Student: Which residue stands out at this site on the target, a bacterial acyl-CoA thioesterase?

Tutor: A loop glutamate, touched by both chains of the starting antibody Fv. Every structure and binding effect we discuss is computed rather than measured.

Student: The target sequence is: MGFSREYFPAVEGDPPPLSTECERRVRFEEVDGLSMVWHGRYPSYLEDGRIRFGDVFGLTYHSFRENRTVAPVVQMHLDYKVPLRFDETMKIRTTLHWTDSAKLNFSYMIYNAKGAVAASGYTVQLLTEVDGTVLLVVPEWLQQFRNRWRTGEFVL

The starting Fv, numbered sequentially along each chain, is: VH: QVQLVQSGSEVKKPGASVKVSCKASGYKATDTGISWVRQAPGQGLEWMGWILYKTGKTKYGNNLQGRVTVTTDTSTATAYMEVRSLTSDDTAVYYCARLIYAGAGVTLDVWGQGTLVTVSS VL: DVVMTQSPLSLPVTLGQPASISCRSSQSVVDEFGNSHLNWFQQRPGQSPRRLIYKASKRSSGVPDRFSGSGSGTTFTLKISRVEAEDVGIYYCMQGVQGYLTFGQGTKVEIK

Modelled complex:
Amino acid sequence: MGFSREYFPAVEGDPPPLSTECERRVRFEEVDGLSMVWHGRYPSYLEDGRIRFGDVFGLTYHSFRENRTVAPVVQMHLDYKVPLRFDETMKIRTTLHWTDSAKLNFSYMIYNAKGAVAASGYTVQLLTEVDGTVLLVVPEWLQQFRNRWRTGEFVL
Amino acid sequence: QVQLVQSGSEVKKPGASVKVSCKASGYKATDTGISWVRQAPGQGLEWMGWILYKTGKTKYGNNLQGRVTVTTDTSTATAYMEVRSLTSDDTAVYYCARLIYAGAGVTLDVWGQGTLVTVSS
Amino acid sequence: DVVMTQSPLSLPVTLGQPASISCRSSQSVVDEFGNSHLNWFQQRPGQSPRRLIYKASKRSSGVPDRFSGSGSGTTFTLKISRVEAEDVGIYYCMQGVQGYLTFGQGTKVEIK
């Protein structure tokens, strides 16, 4: 019933999306005068999801730095469905979708404490050099991750 | 273009083993798997198991677990299926089919020509 | 185990008329994005199976548009808008969610 909106439709033959989950408690400073999380806080929840994803799959800030690769967010989209409120613990499901381009296509589902979908969305990150130059080819260290993904290493 | 070509028919006695080959051509096999499906005379399709070429990961159907072993040789793009301890109930056409992802699930998009295995005294 | 149940098991049809085959799963075959991982195969007499439909409604390359799939969750339908003589054979549904594969019993389509 609470299905993710399909922001990145799958192409037959591409490897399956990879997902991780994390939890986040809404803090007092994140709510407005109506006791609802201000819509501008949600990008940080998406970032928490990406951090967890990176920890699981080895795509961490440290890994990017070591390999002189930068991945700025260039698009963000959020659909707000049910408000998040003070002291709720949300669950963030972060999904990386396959693309042939030198991009990271993430989608997100945020669930409230009752398990209802509170928000969903996506981000697109380009792969760049440190100076901002857009990479035309996925760098070797990321190609190694993508090869492991394509051949079924992460299937469980 | 994409083809799966299976080894020829076989006649076996009860208690023997059979090994059927499935050679892939026209695509990069290492990104895919092979599923094995059999069909007894006049019967429906029964999934036996699959293997992913690169990792060697397998899954098997419930009814044949323990007697069936699937393997690959990535250098020749060939998958194999072996059934041990044959009985007359194992008489069937054995198919290989390419296992690929379609989003979060899997499908069988290309099928081999089938290999008839006859088990008789 | 997900059990796939087809009806009817035998379907006599008239050339030029529509035909419909039903498939029901014992559990949802839907992924988290709402896509149903339901496949339809055709096996003509003496031939290997051929995939017609994947993801409940997507036609495989080279499959005529008189074949269509629909449904979601646990109930699915394969339709042939106008039956042709070459459509004789046995049709199977199959689910491919979560890595285990199961087939329906098959529906034999034959001309009256």
């Amino acid at each position: 019933m609470g299905f993710s909106r399909e922001y990145f439709p799958a192409v037959e033959g591409d490897p399956p999306p990879l997902s991780t989950e994390c939890e986040r408690r809404v803090r007092f400073e994140e709510v407005d005068g109506l006791s609802m999380v201000w819509h501008g806080r949600y990008p940080s929840y998406l970032e928490d999801g990406r951090i967890r994803f990176g920890d699981v799959f080895g795509l961490t800030y440290h890994s990017f730095r070591e390999n002189r690769t930068v991945a700025p967010v260039v698009q963000m989209h959020l659909d707000y469905k049910v408000p998040l409120r003070f002291d709720e613990t949300m669950k963030i499901r972060t999904t990386l979708h396959w693309t042939d381009s030198a991009k990271l296509n993430f989608s997100y589902m945020i669930y409230n404490a009752k398990g209802a979908v509170a928000a969903s969305g996506y981000t697109v990150q380009l792969l760049t050099e440190v100076d901002g130059t857009v990479l035309l080819v996925v760098p070797e260290w990321l190609q190694q991750f993508r090869n492991r993904w394509r051949t079924g290493e992460f299937v469980l | 273009q994409v083809q799966l070509v299976q080894s020829g028919s076989e006649v076996k006695k009860p208690g023997a083993s059979v090994k059927v080959s499935c050679k892939a051509s026209g695509y990069k096999a290492t990104d895919t798997g092979i599923s094995w499906v059999r069909q007894a005379p006049g019967q429906g399709l029964e999934w036996m198991g699959w293997i992913l070429y690169k990792t060697g990961k397998t899954k098997y159907g419930n009814n044949l677990q323990g007697r069936v072993t699937v393997t690959t040789d990535t250098s020749t793009a060939t998958a194999y299926m072996e059934v041990r301890s044959l009985t007359s109930d194992d008489t069937a056409v054995y198919y290989c089919a390419r296992l690929i992802y379609a989003g979060a699930g899997v499908t069988l998009d290309v099928w081999g020509q089938g290999t008839l295995v006859t088990v008789s005294s | 185990d997900v059990v796939m149940t087809q009806s009817p098991l035998s379907l006599p049809v008239t050339l030029g008329q529509p035909a419909s085959i039903s498939c029901r799963s014992s559990q949802s075959v839907v992924d988290e994005f709402g896509n149903s991982h339901l496949n339809w195969f055709q096996q003509r007499p003496g031939q290997s199976p051929r995939r017609l439909i994947y993801k409940a409604s997507k036609r495989s390359s080279g499959v005529p548009d008189r074949f269509s799939g629909s449904g979601s969750g646990t109930t699915f339908t394969l339709k042939i808008s106008r039956v042709e003589a070459e459509d004789v054979g046995i049709y199977y549904c199959m689910q491919g969610v979560q890595g285990y594969l199961t087939f329906g019993q098959g529906t034999k389509v034959e001309i009256k």

Light-chain E32 forms a salt bridge with target R93 and a backbone hydrogen bond with target S4. If we introduce E32F, should we expect the binder to improve?

Tutor: No, expect a large decline. The ring rests against target R93, M109 and Y111, but both polar links disappear. The new packing probably cannot repay their loss.

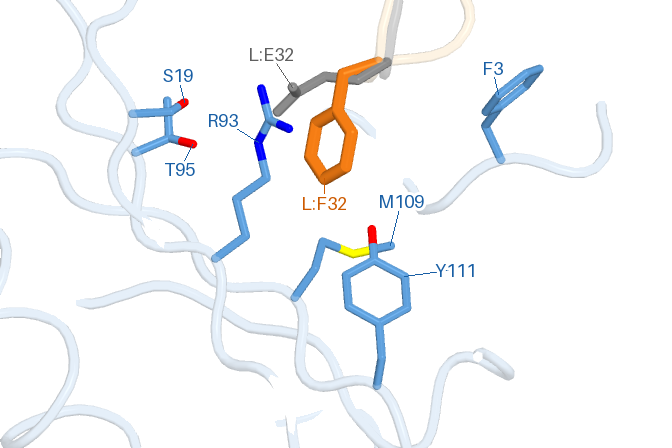
Light-chain E32F near target R93, M109 and Y111, with the old side chain gray, the new one orange and target residues blue. Only one of the repeated predictions is pictured each time, with dashes for its possible hydrogen bonds; the text follows the consensus of the predictions, so the two can differ.

Student: Heavy-chain G103 only grazes target A10, P16 and P17. If G103R goes in, is the complex more or less stable?

Tutor: Much less stable, by prediction, and no reliable binding arrangement emerges. This part of CDR-H3 may lack room for arginine, or need glycine's backbone freedom.

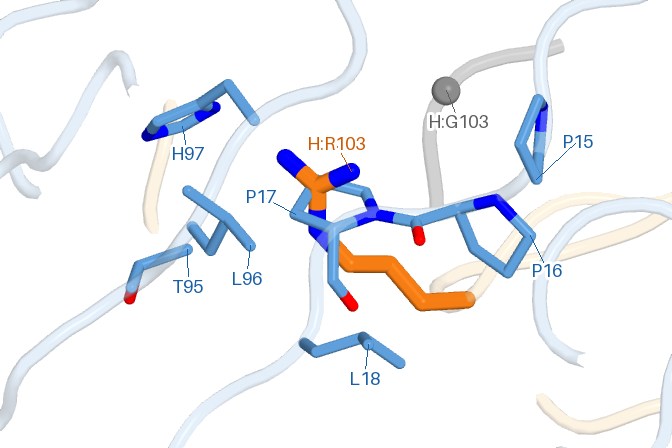
Heavy-chain G103R, laid onto the earlier design's pose, near target P16, P17 and H97.

Student: Light-chain N35 hydrogen-bonds to target E6. Would N35V be a stronger or a weaker candidate?

Tutor: Stronger, the predictions suggest, and it becomes the running best. Valine lies against target E6 without the hydrogen bond. Heavy-chain L52 and T55 and light-chain F33 gain contacts with target V155, G152 and T95 respectively, while some light-chain packing on target F3 and S4 goes. The benefit may come from this wider resettling.

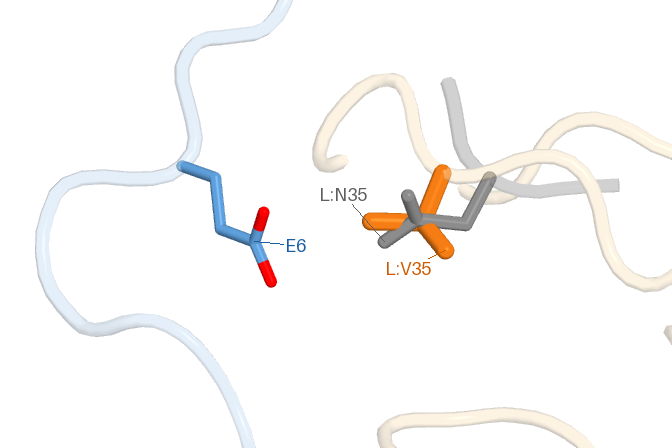
Light-chain N35V beside target E6.

Student: Heavy-chain D31 leans on target R150 and forms a salt bridge with it. Should we expect D31S to improve the running best?

Tutor: No, expect a decline. Serine still touches target R150 but cannot pair with its charge, which likely explains the loss.

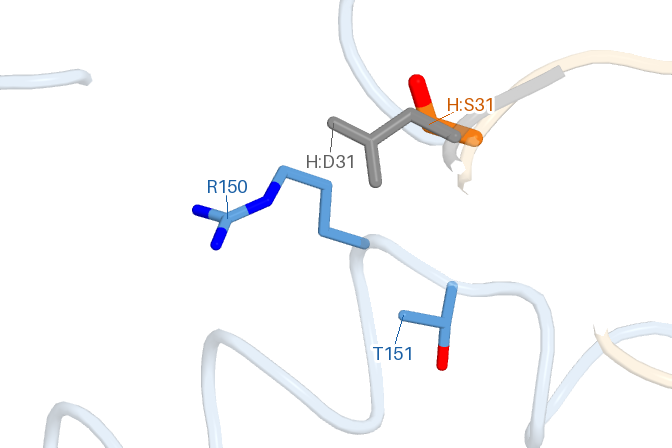
Heavy-chain D31S beside target R150 and T151.

Student: Light-chain G34 just brushes target S4. Would G34H make the complex more or less stable?

Tutor: Far less stable, as modelled. Histidine makes fuller contact with target S4, so the contacts don't explain the drop. Perhaps CDR-L1 needs a turn that glycine adopts easily.

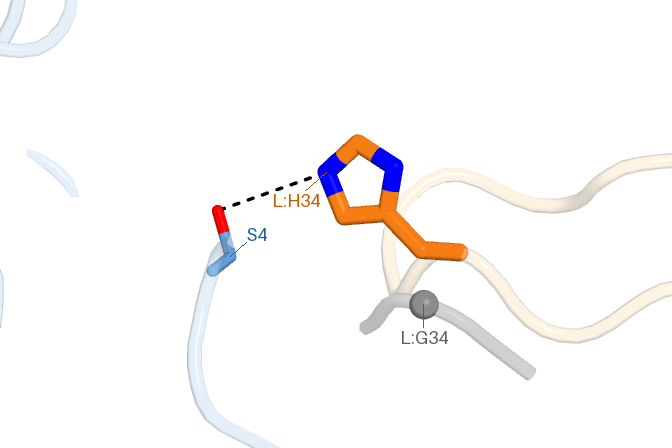
Light-chain G34H beside target S4.

Student: Light-chain Y54, in the framework, rests against that loop glutamate, target E12. Is Y54I a stronger or a weaker candidate?

Tutor: Neither; it is predicted to be equivalent, so tyrosine stays. Isoleucine hardly reaches target E12, suggesting that the ring's contact contributes little.

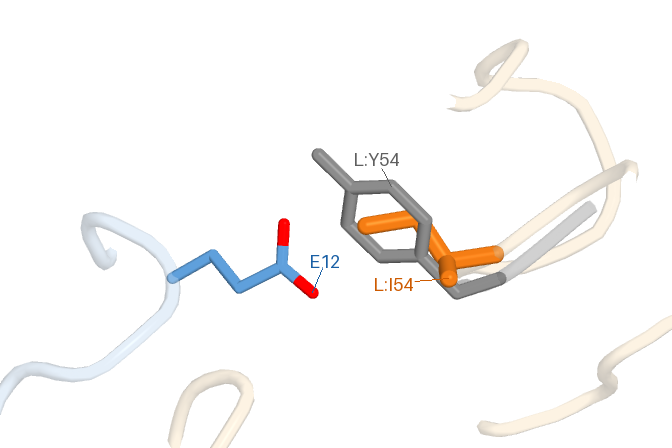
Light-chain Y54I beside target E12.

Student: Heavy-chain Y101 sits against target P16 and V155, and its backbone hydrogen-bonds to that of target G13. Should we expect improvement from Y101F?

Tutor: Yes, improvement is expected, and this becomes the running best. Phenylalanine keeps those contacts and adds target P15 and G152, while heavy-chain G103 gains a backbone hydrogen bond with target D14. Without its hydroxyl, the ring probably settles better among the prolines and valine.

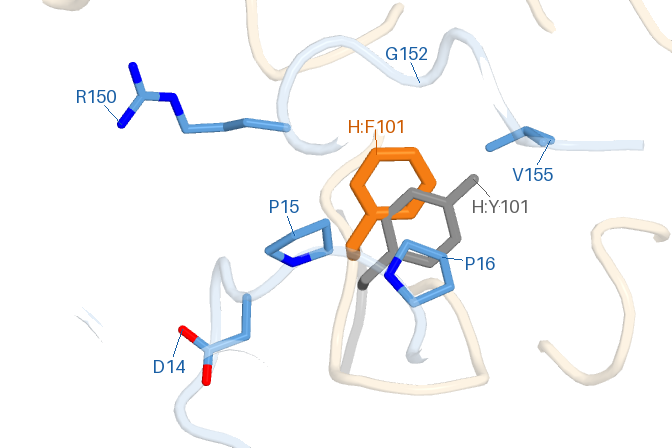
Heavy-chain Y101F among target P15, P16, G152 and V155.

Student: Heavy-chain L52 and F101 both touch target G152 and V155, while light-chain V97 has no lasting contact. With heavy-chain L52M/F101Y and light-chain V97D, is the complex more or less stable?

Tutor: Much less stable, in the prediction. Neither the methionine nor the aspartate holds a target contact, and tyrosine trades target G152 and V155 for L156. The backbone bond to target D14 also goes. A looser hold on the target's tail may contribute, but no single mutation can be blamed.

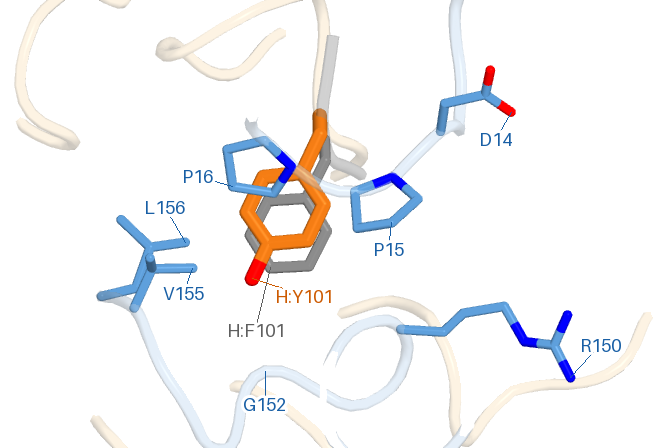
Heavy-chain F101Y near target P15, P16, V155 and L156.

Student: Light-chain E32 still pairs with target R93. Would E32Q be a stronger or a weaker candidate?

Tutor: Weaker, by prediction. Glutamine hydrogen-bonds to target S19 and R93, and through its backbone to target S4, but the salt bridge is gone. Since its shape resembles glutamate's, and phenylalanine also fares poorly here, the negative charge seems to matter.

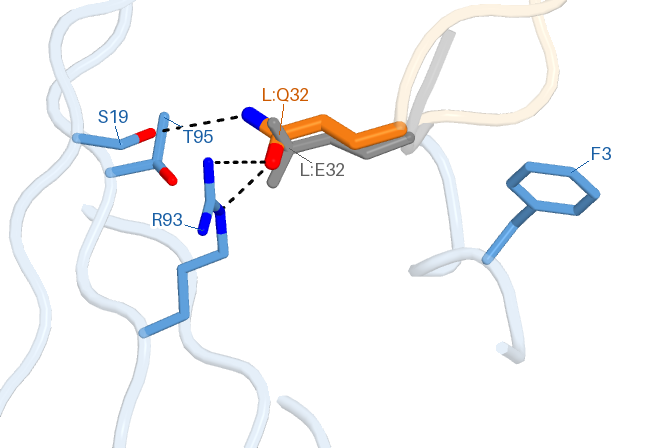
Light-chain E32Q near target S19 and R93.

Student: Heavy-chain K54 touches target T151, heavy-chain T107 skims target E12, and light-chain V35 meets target E6. If we introduce heavy-chain K54T/T107Y with light-chain V35A, should we expect improvement?

Tutor: Yes, improvement is expected, and all three enter the running best. Threonine keeps the contact with target T151, alanine keeps target E6, and tyrosine finds no steady partner. Light-chain K55 gains a salt bridge with target E6, while heavy-chain F101 loses target P15. The smaller alanine might make room for that bridge, but the mutations' effects cannot be separated.

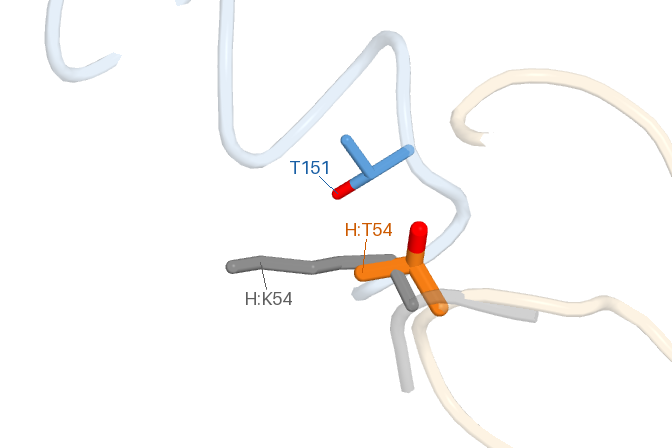
Heavy-chain K54T beside target T151.

Student: Heavy-chain D31 retains its salt bridge with target R150. If D31E goes in, is the complex more or less stable?

Tutor: About equally stable, as computed, so aspartate stays. Glutamate preserves both packing and bridge. Taken with the serine design, this suggests charge matters more than length.

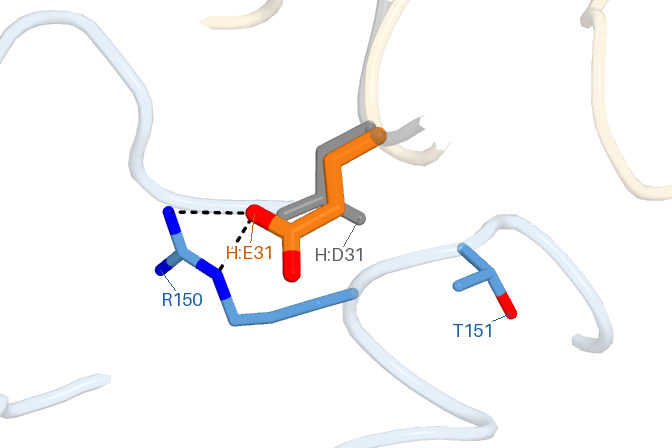
Heavy-chain D31E beside target R150 and T151.

Student: Heavy-chain F101 lies against target P16 and V155, with its backbone bonded to target G13. Is F101S a stronger or a weaker candidate?

Tutor: Far weaker, the predictions say. Serine keeps target G13 and P16 and adds a hydrogen bond to the backbone of target D14. However, it loses target V155, and heavy-chain K59 loses its bond to target L156. A small polar group apparently cannot replace the ring's nonpolar surface.

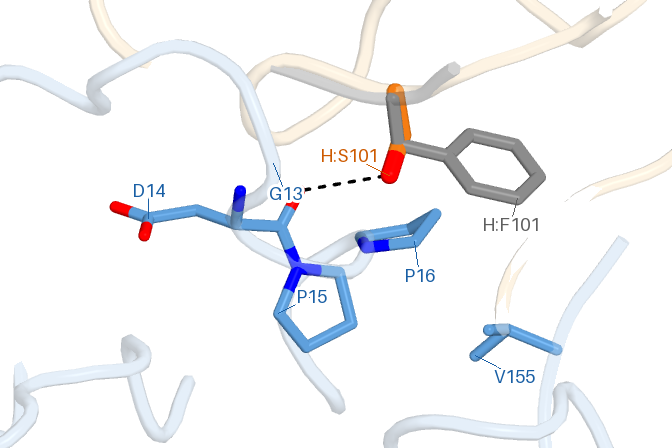
Heavy-chain F101S near target G13, D14, P16 and V155.

Student: Heavy-chain I100 touches target E12, heavy-chain F101 spans target P16 and V155, and light-chain F33 nestles among target F3, P17, T95 and H97. Should we expect heavy-chain I100L/F101Y with light-chain F33E to improve the binder?

Tutor: No, expect a steep decline, with no dependable placement on the target. Putting a charge where the light-chain ring sits is a plausible cause, though the other mutations may contribute.

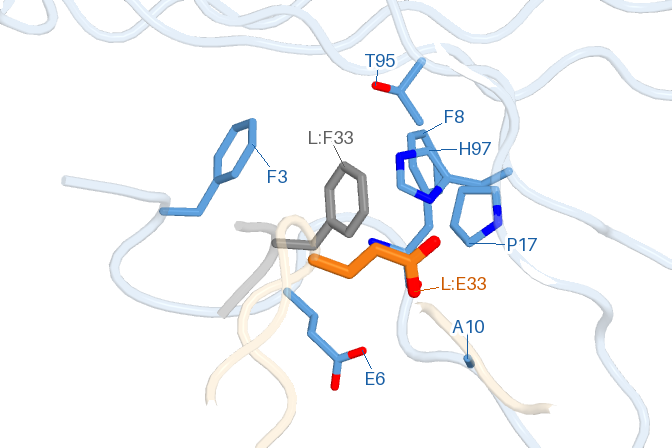
Light-chain F33E, laid onto the earlier design's pose, near target F3, P17, T95 and H97.

Student: Suppose heavy-chain F101K replaces the ring on target P16 and V155. Is the complex more or less stable?

Tutor: Much less stable, by prediction, and the arrangement is too uncertain to assign contacts. Lysine's charge probably suits this nonpolar patch poorly.

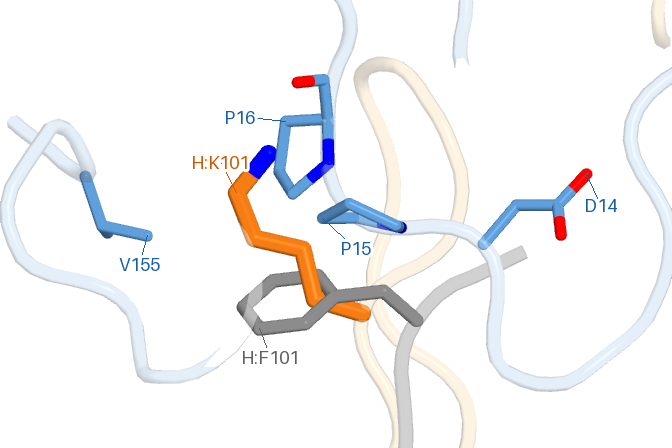
Heavy-chain F101K, laid onto the earlier design's pose, near target P15, P16 and V155.

Student: Which design comes out best overall?

Tutor: The one carrying heavy-chain K54T/Y101F/T107Y and light-chain N35A, reached by way of valine. It is predicted to be far better than the start, with a confidently modelled interface.

Its sequence is: VH: QVQLVQSGSEVKKPGASVKVSCKASGYKATDTGISWVRQAPGQGLEWMGWILYTTGKTKYGNNLQGRVTVTTDTSTATAYMEVRSLTSDDTAVYYCARLIFAGAGVYLDVWGQGTLVTVSS VL: DVVMTQSPLSLPVTLGQPASISCRSSQSVVDEFGASHLNWFQQRPGQSPRRLIYKASKRSSGVPDRFSGSGSGTTFTLKISRVEAEDVGIYYCMQGVQGYLTFGQGTKVEIK

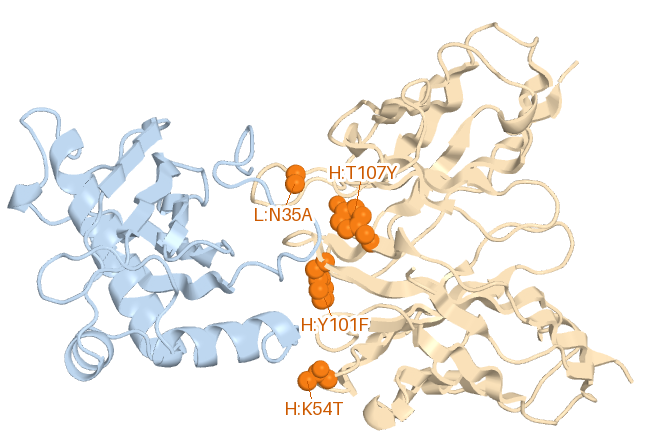
The whole final complex, with the target pale blue, the binder pale orange and side chains that differ from the start as orange spheres.

Student: What does this target want from a binder?

Tutor: The predictions favor phenylalanine at heavy-chain 101, against target P16 and V155, over tyrosine and especially serine or lysine. They favor acids facing the target's arginines: glutamate at light-chain 32 for R93, and either acid at heavy-chain 31 for R150. Light-chain F33 looks worth keeping, though it only changes alongside other mutations.

Near target E6, they favor a small nonpolar residue at light-chain 35, with light-chain K55 supplying a positive charge. Light-chain R51 similarly pairs with target E12, where light-chain 54 tolerates isoleucine. They discourage bulky replacements for heavy-chain G103 and light-chain G34, charges in place of the two phenylalanines, and trading either acid's salt bridge for extra neutral contacts.